The target is a FemAB family protein from Alteromonadales.

Target sequence: MATFTHQWFNNINQIDAHEWTRLFGNEPFTRHAFLYALEQSHCVNQETGWQPHHLAVYEADKLVALAPGYLKSHSYGEYVFDWAWAEAFEQHGLAYYPKWLSGVPFSPIEGQRIAIAHANTQSVYEYIKKQLNLTSIEQGWSGWHVNFCPKMQAQALCTDDIMQRVGVQFQWFNKGFKTFDDFLNTLTARKRKTLKKERAKIAQQSITIEWLQGSHISPETMQLFCEFYQRTYLKRSGHLGYLNIEFFTLLQALMGDQLIVMLAKKDNKIVAATLSLQGENTLYGRYWGANEEIDSLHFELCYYQGIEFAIKHNLHCFHSGAQGEHKIPRGFEPVFTYSSHYIVEPDFRAAINDYLKRERQHMTMYKTQCADLLPFKNQ

Starting minibinder sequence: DIKNEIKFQLVKIGHRLFQLSQQFNFFKKMADYMTSEQKREMFKRIKDLYEEIGELFEKLEKLLKKAK

Folding the sequences together gives this model.
């Protein structure tokens, strides 16, 4: 019988950053520094509905697994939407919150949700699943969720009672391109012309683009980006967004070598910016803000400049965020996303399982339909 | 071309029709426990999807006219 023990942590600074790196590596959205910046800046806490509640698993005194997680009082900022489930619980006089969620707050980015450093990964998964199920019952959680995990991790979590959910996102893949024109030459003539015309609009407006990395990103630049981010969020959502200047400042201080800021300038005045994070093989285009509306600038800064960066730095993939079908004509390809869900209440679990079964079938068909609409010339 | 634009609208419509069907079926399974107010709120969300589908059908109709 395995002799695993576990501990719950309500603050990531109680977990050694070197041990975290040993288990999770250096992918930006699962680094200790990224999650620490979220907690330290007060973007995630009890008051925001994201109370840190991280699971650590030990064999003897050695850390063998980590599952960072949060106790949730709402479902905002998750990108795997369960509002219908929450409403159904509430309408039956049952509390849907708290629930436990392993997911990167405010980020729809695939990555390890559970990191394991042990020869027998299966026994560690079984221990974690048992502890999550037991704790859900003991603490009155409606269930637990693992969002945007790798396919193999979703399979390892799958049981009769732990359900799998499938979604679709759109990502750009570098196929050995040396220039943006090499990418354009993979498109049909009509789509190539359309993209060229859209990019030409930016040059015709006398807009220049500057890339800043690492120490070249000044505190003043980060402050300006945060103001653009918050203004853009305010226009769309009526609030300043989930992130603040302290978060971006900490991110620069702790992870600056993985940050890319792209500035759009008109008449030597910064009018828009993006903040992206670089992993080993992927650029994650995550944050955008603008001071004014300029025709086609969003597409240039959020799509084409990310493609240019990925080509120049020989990155395999550019992940341009959560938004969807507009990316297909721009050469972003459909990919599956995975999440895992456990619901304590058996009748709700059965209803949700039926829902998810039909959704998986639809998402498989939808992915194929989206792929058929890609602008690549064949065969 | 216009043929691909029509296909794109059909994919968007089909996807939203699936979402509508899924929310309605889930609601039907769970509705026996809802108050009248809760039922009205759920139907509002279903109606919002219906209106989005209507907008997509209007775009499709315009595209079909252009294809003539």
């Amino acid at each position: 019988m395995a002799t695993f023990t576990h501990q719950w942590f309500n603050n990531i600074n109680q977990i050694d950053a070197h041990e975290w790196t040993r288990l999770f590596g250096n992918e930006p959205f699962t680094r200790h520094a990224f999650l620490y910046a979220l907690e330290q800046s007060h973007c995630v806490n009890q008051e925001t509905g994201w109370q840190p509640h991280h699971l650590a698993v030990y064999e003897a005194d050695k850390l063998v697994a980590l599952a960072p997680g949060y106790l949730k009082s709402h479902s905002y900022g998750e990108y795997v939407f369960d509002w219908a489930w929450a409403e159904a619980f509430e309408q039956h006089g049952l509390a849907y919150y708290p629930k436990w969620l392993s997911g990167v707050p405010f980020s729809p980015i695939e990555g390890q949700r559970i990191a394991i450093a042990h020869a027998n990964t299966q026994s560690v998964y079984e221990y974690i699943k048992k502890q999550l199920n037991l704790t859900s019952i003991e603490q009155g959680w409606s269930g637990w969720h693992v969002n945007f995990c790798p396919k193999m991790q979703a399979q390892a979590l799958c049981t009769d009672d732990i359900m799998q959910r499938v979604g679709v996102q759109f990502q750009w893949f570098n196929k050995g391109f040396k220039t943006f024109d090499d990418f354009l030459n993979t498109l049909t003539a009509r789509k190539r012309k359309t993209l060229k015309k859209e990019r030409a609009k930016i040059a015709q407006q006398s807009i220049t683009i500057e890339w800043l990395q690492g120490s070249h990103i000044s505190p003043e630049t980060m402050q300006l980006f945060c103001e653009f981010y918050q203004r853009t969020y305010l226009k769309r959502s009526g609030h300043l967004g989930y992130l603040n200047i302290e978060f971006f400042t900490l991110l620069q201080a702790l992870m600056g070598d993985q940050l890319i800021v792209m500035l759009a300038k008109k008449d030597n005045k910064i009018v828009a910016a993006t903040l992206s994070l670089q992993g080993e093989n992927t650029l994650y285009g995550r944050y955008w803000g603008a001071n004014e509306e300029i025709d086609s600038l969003h597409f240039e800064l959020c799509y084409y400049q990310g493609i240019e960066f990925a080509i120049k730095h020989n990155l395999h993939c550019f992940h341009s965020g959560a938004q969807g079908e507009h990316k297909i004509p721009r050469g972003f390809e459909p990919v599956f996303t995975y999440s895992s869900h456990y619901i304590v209440e058996p009748d709700f679990r059965a209803a949700i399982n039926d829902y998810l079964k039909r959704e998986r079938q639809h998402m498989t068909m939808y992915k194929t339909q989206c792929a058929d609409l890609l602008p690549f010339k064949n065969q | 071309d216009i043929k691909n634009e029509i296909k794109f609208q059909l994919v968007k419509i089909g996807h939203r029709l699936f979402q509508l069907s899924q929310q309605f079926n889930f609601f039907k399974k769970m509705a026996d426990y809802m108050t009248s107010e809760q039922k009205r709120e759920m139907f509002k969300r279903i109606k919002d999807l219906y209106e989005e589908i209507g907008e997509l059908f209007e775009k499709l109709e315009k595209l079909l006219k252009k294809a003539k």

All structures and binding changes described here are computed predictions, not measurements.

The starting design is the first reference, and the first swap is F18P. Binder Phe18, in helix 1, rests against the target's Arg358, Glu359 and His362. Computed binding goes down, and Phe18 stays. The variant has no reliable bound structure, so any explanation rests on general chemistry: proline removes the aromatic ring and, lacking a backbone NH, probably also disturbs the helix.

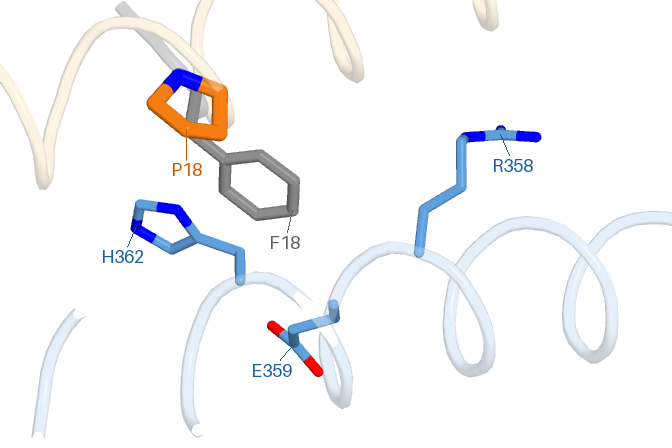
F18P overlaid on the reference pose near target Arg358, Glu359 and His362, with the old side chain gray, the new one orange and target residues blue. Dashes in these pictures mark polar contacts in a single prediction; a bond that most other predictions lack is treated as absent in the text.

F8W changes another helix 1 phenylalanine, which lies against the target's Glu325, Ile328, Pro329 and Leu373. Predicted affinity decreases, leaving the reference as it is. Where Trp8 would sit is uncertain, but its double ring may be too bulky for this largely nonpolar patch.

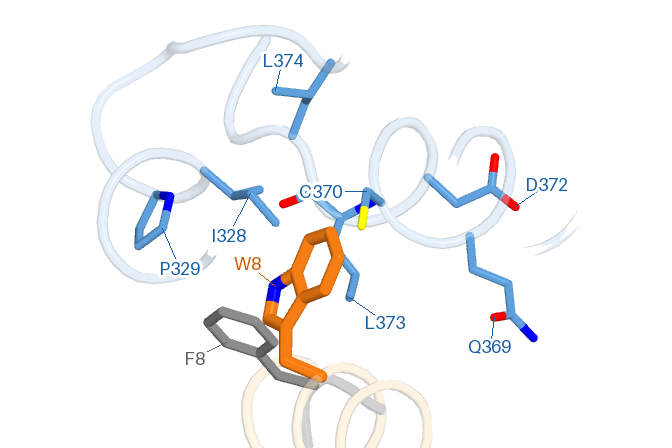
F8W overlaid on the reference pose, with target residues including Ile328, Pro329 and Leu373.

F18M returns to the binder ring that meets target Arg358, Glu359 and His362. Computed binding goes down, and the swap is dropped. Again the binder cannot be placed with confidence. Methionine is hydrophobic and well suited to helices, so backbone disruption is an unlikely cause here. Taken with the proline result, this suggests that position 18 benefits from a broad, flat aromatic surface.

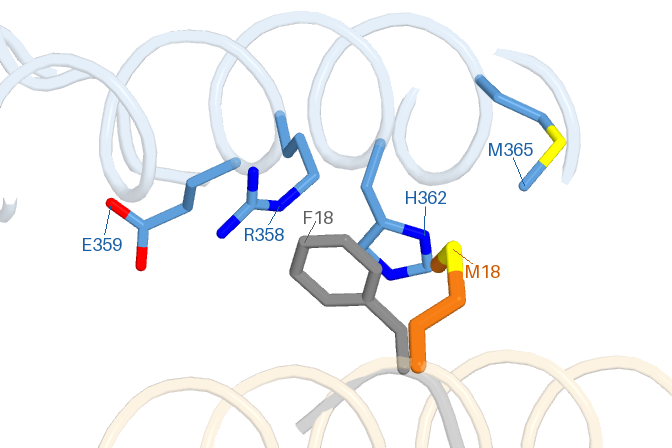
F18M overlaid on the reference pose beside target Arg358, Glu359, His362 and Met365.

In V11L, the residue replaced is a helix 1 valine nestled against the target's Tyr366, Gln369 and Leu373. The result is a decrease in predicted affinity, so Val11 is retained. No dependable structure shows the contacts of Leu11. Leucine is one carbon larger and branches farther from the backbone, which could crowd a site that valine already fills.

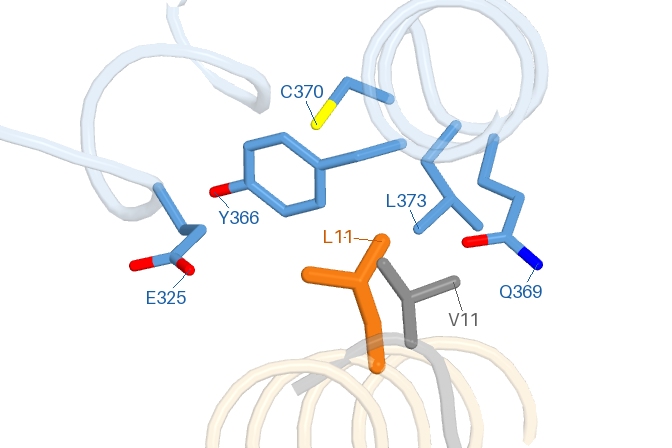
V11L among target residues including Tyr366, Gln369 and Leu373.

F8M puts methionine in place of the binder ring that touches target Glu325, Ile328, Pro329 and Leu373. Computed binding goes up, and this variant becomes the reference. Met8 keeps those partners except Pro329 in this model, while binder Lys7 now leans on target Leu373. Given the tryptophan result, the patch seems to prefer a slender, flexible hydrophobic chain to a rigid ring. The same phenylalanine-to-methionine swap thus has opposite effects at positions 8 and 18.

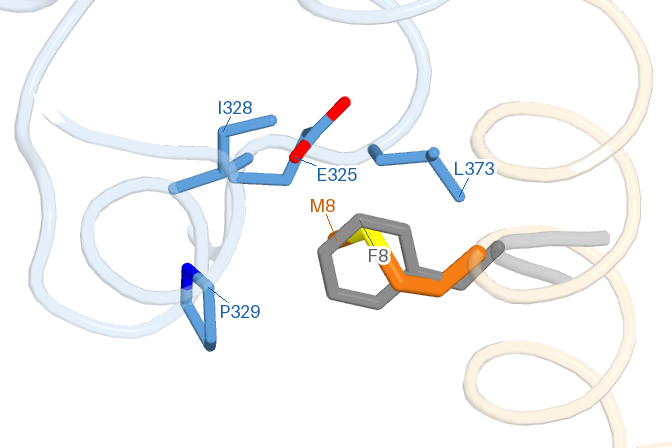
F8M with target Glu325, Ile328, Pro329 and Leu373.

The next variant combines F18W, Q22E, N25R and K28L, all in helix 1. Binder Phe18 contacts target Arg358, Glu359 and His362. Binder Gln22 lies against target Tyr355 and hydrogen-bonds to its backbone and to Arg358. The binder's Asn25 only grazes that arginine, and its Lys28 has no consistent partner. Predicted affinity increases, and all four swaps enter the reference.

Trp18 now spans target Tyr355, Glu359 and His362, while Glu22 stays against Tyr355 and forms a salt bridge with Arg358. Arg25 also touches that arginine despite their shared positive charge, and Leu28 makes no lasting contact. Elsewhere, binder Met8 loses target Glu325, and binder Phe26 loses target Trp85 and Ile352. The larger ring and the new charge pair are plausible contributors, but neither is tested alone.

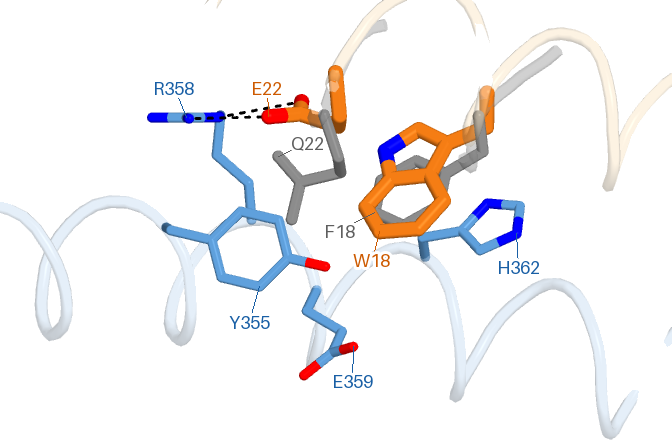
F18W and Q22E with target Tyr355, Arg358, Glu359 and His362.

K7E and E22I are made together. Binder Lys7 leans on target Leu373, and binder Glu22 touches target Tyr355 while pairing with Arg358. Computed binding goes down sharply, and neither swap is kept. No trustworthy bound arrangement emerges. Isoleucine cannot form the salt bridge, and a glutamate at position 7 might be repelled by target Asp372, next to Leu373. Either swap, or both, could be responsible.

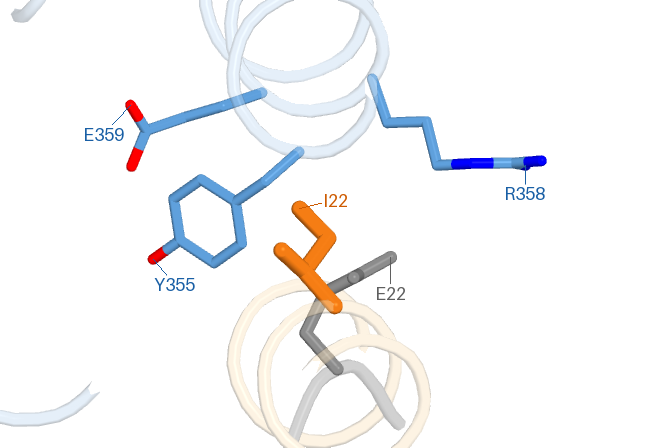
E22I beside target Tyr355, Arg358 and Glu359.

Y33S removes a ring at the end of binder helix 1 that rests on target His92. Predicted affinity is essentially unchanged, and the reference keeps Tyr33. Ser33 touches target Gln91 instead. Either the ring contributes little, or the new contact makes up for its loss.

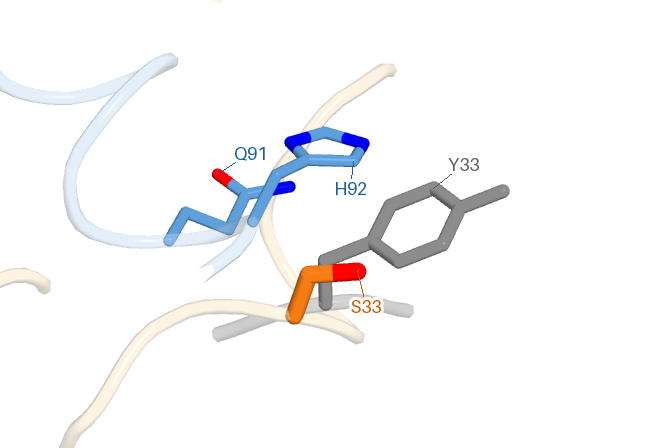
Y33S near target Gln91 and His92.

Another variant pairs E22A with F26Y. In the reference, binder Glu22 engages target Tyr355 and Arg358, and binder Phe26, one turn along the helix, sits on target Ala88. Predicted affinity decreases, so the pair is set aside. Ala22 scarcely reaches Tyr355, and Tyr26 settles against target Ala84. Binder Arg25 and Met30 also lose contact with target Arg358 and His92, respectively. Both variants that remove Glu22 do worse, which hints that its salt bridge matters, although each carries a second swap.

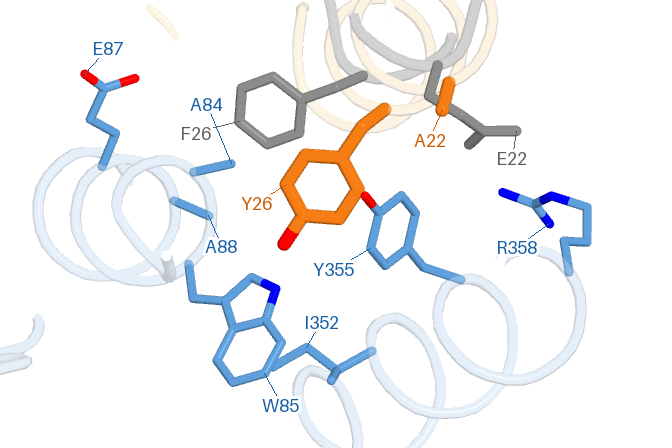
F26Y and E22A with target residues including Ala84, Ala88, Tyr355 and Arg358.

K12H and M34W alter a helix 1 lysine that lies along target Glu325 and a methionine, in the loop between the binder's helices, that touches target Gln91. Computed binding goes down by a large margin, and the reference stands. Yet His12 adds a hydrogen bond to Glu325, and Trp34 covers target Ala88, Gln91 and His92, hydrogen-bonding to the histidine. Further contacts appear, including a salt bridge from binder Lys29 to target Asp354 and packing of binder Met30 against target Phe348. These gains do not explain the outcome, and they show that a busier interface need not mean stronger predicted binding.

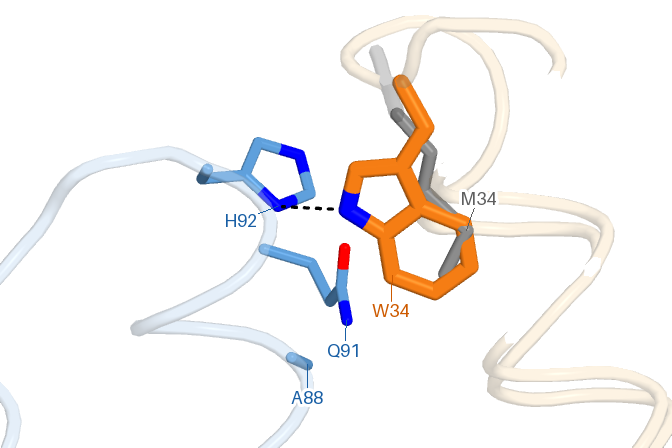
M34W near target Ala88, Gln91 and His92, with the old binder overlaid on the new pose.

M42N moves to binder helix 2, where Met42 only brushes target Glu87. Predicted affinity increases, making this variant the reference. Asn42 hydrogen-bonds to Glu87, and binder Phe26 gains contact with the same residue. The likely reason is that an amide can donate a hydrogen bond to a carboxylate, whereas methionine has little to offer it.

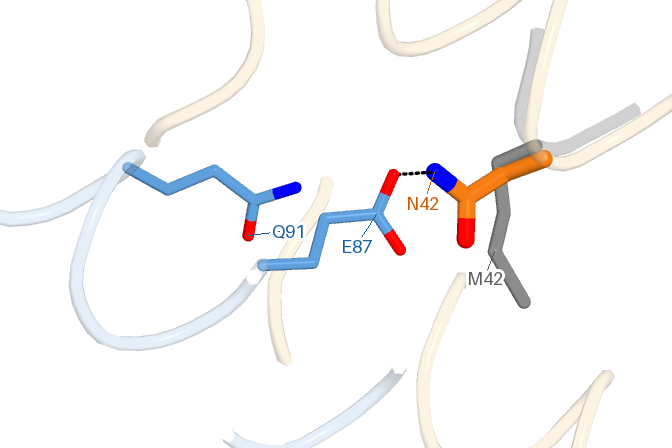
M42N with target Glu87 and Gln91.

M34I and Q38N come as a pair. The binder's loop residue Met34 rests on target Gln91, and its Gln38, in helix 2, lightly touches target Glu90 and Gln91. Computed binding goes down, and both swaps are discarded. Ile34 makes only faint contact with Gln91, as does Asn38 with target Glu87 and Glu90. Binder Asp1 gains a salt bridge to target Arg190, and binder Phe26 trades target Glu87 for Trp85 and Ala351. Meanwhile, binder Met8 and Met30 lose target Pro329 and His92, respectively. Unbranched methionine may fit the loop better than isoleucine or tryptophan, but position 34 is never changed alone.

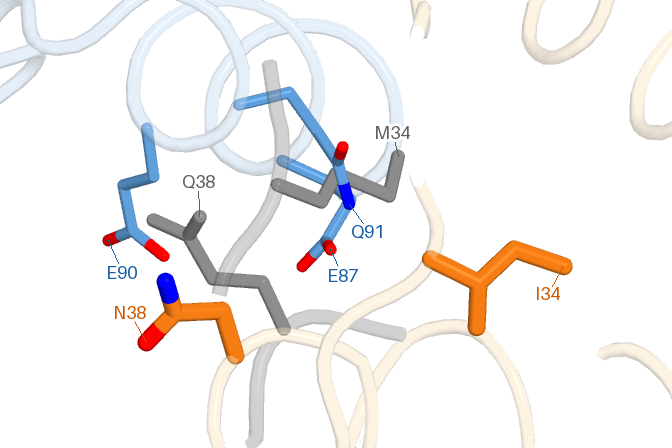
Q38N and M34I near target Glu87, Glu90 and Gln91, with the old binder overlaid on the new pose.

M30D and E37K change one residue in each binder helix. Met30 lies against target Ala88 and His92, while Glu37 has no persistent target contact. Computed binding goes up, and the reference takes both swaps. Asp30 merely skims target Ala88, Gln91 and His92, Lys37 finds no stable partner, and binder Phe26 loses target Ala84. The contacts leave this gain unexplained, and it cannot be assigned to either swap.

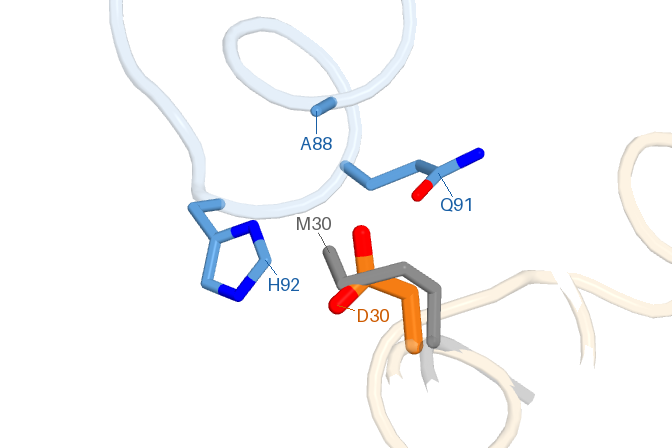
M30D beside target Ala88, Gln91 and His92.

Y33F removes the hydroxyl from binder Tyr33, which now touches target Gln91 and His92. Predicted affinity holds about level, so Tyr33 remains. Phe33 keeps only the His92 contact. Since serine also makes little difference, this position appears tolerant.

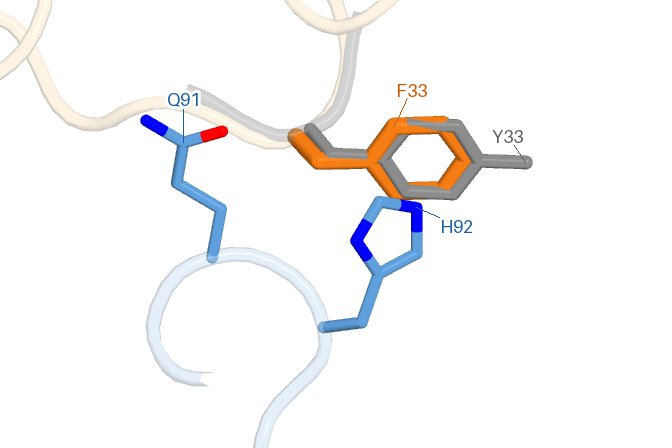
Y33F with target Gln91 and His92.

The best design overall is the reference reached with M30D and E37K, which also carries F8M, F18W, Q22E, N25R, K28L and M42N. Its computed binding is far stronger than that of the starting design, and its interface is predicted with confidence.

Final sequence: DIKNEIKMQLVKIGHRLWQLSEQFRFFLKDADYMTSKQKRENFKRIKDLYEEIGELFEKLEKLLKKAK

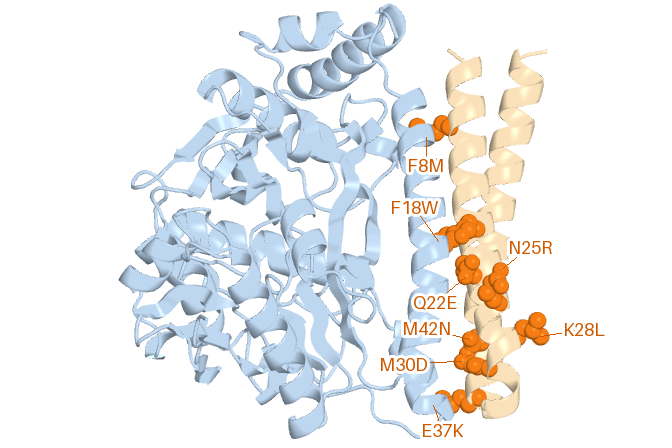
The whole final complex, with the target pale blue, the binder pale orange and side chains that differ from the start as orange spheres.

Against this target, the predictions favor a binder whose first helix carries most of the interface. Position 8 does best with a flexible hydrophobic chain against target Ile328, Pro329 and Leu373, and position 11 with a compact valine beside target Tyr366. Position 18 appears to need an aromatic ring by target His362, and position 22 probably an acid facing target Arg358. Binder His15 hydrogen-bonds to target His362 and binder Arg16 pairs with target Glu325 in both the starting and final models, though neither is varied. On helix 2, the models favor polar partners for target Glu87: a hydrogen-bond donor at position 42, alongside the untested salt bridge from binder Arg45. Position 33 leaves room for choice.

The predictions argue against tryptophan at position 8, leucine at 11, and proline or methionine at 18. Less firmly, because the evidence comes from paired swaps, they also discourage removing the binder's Glu22 or replacing its Lys7, Lys12, Phe26, Met34 or Gln38 with the residues tried here.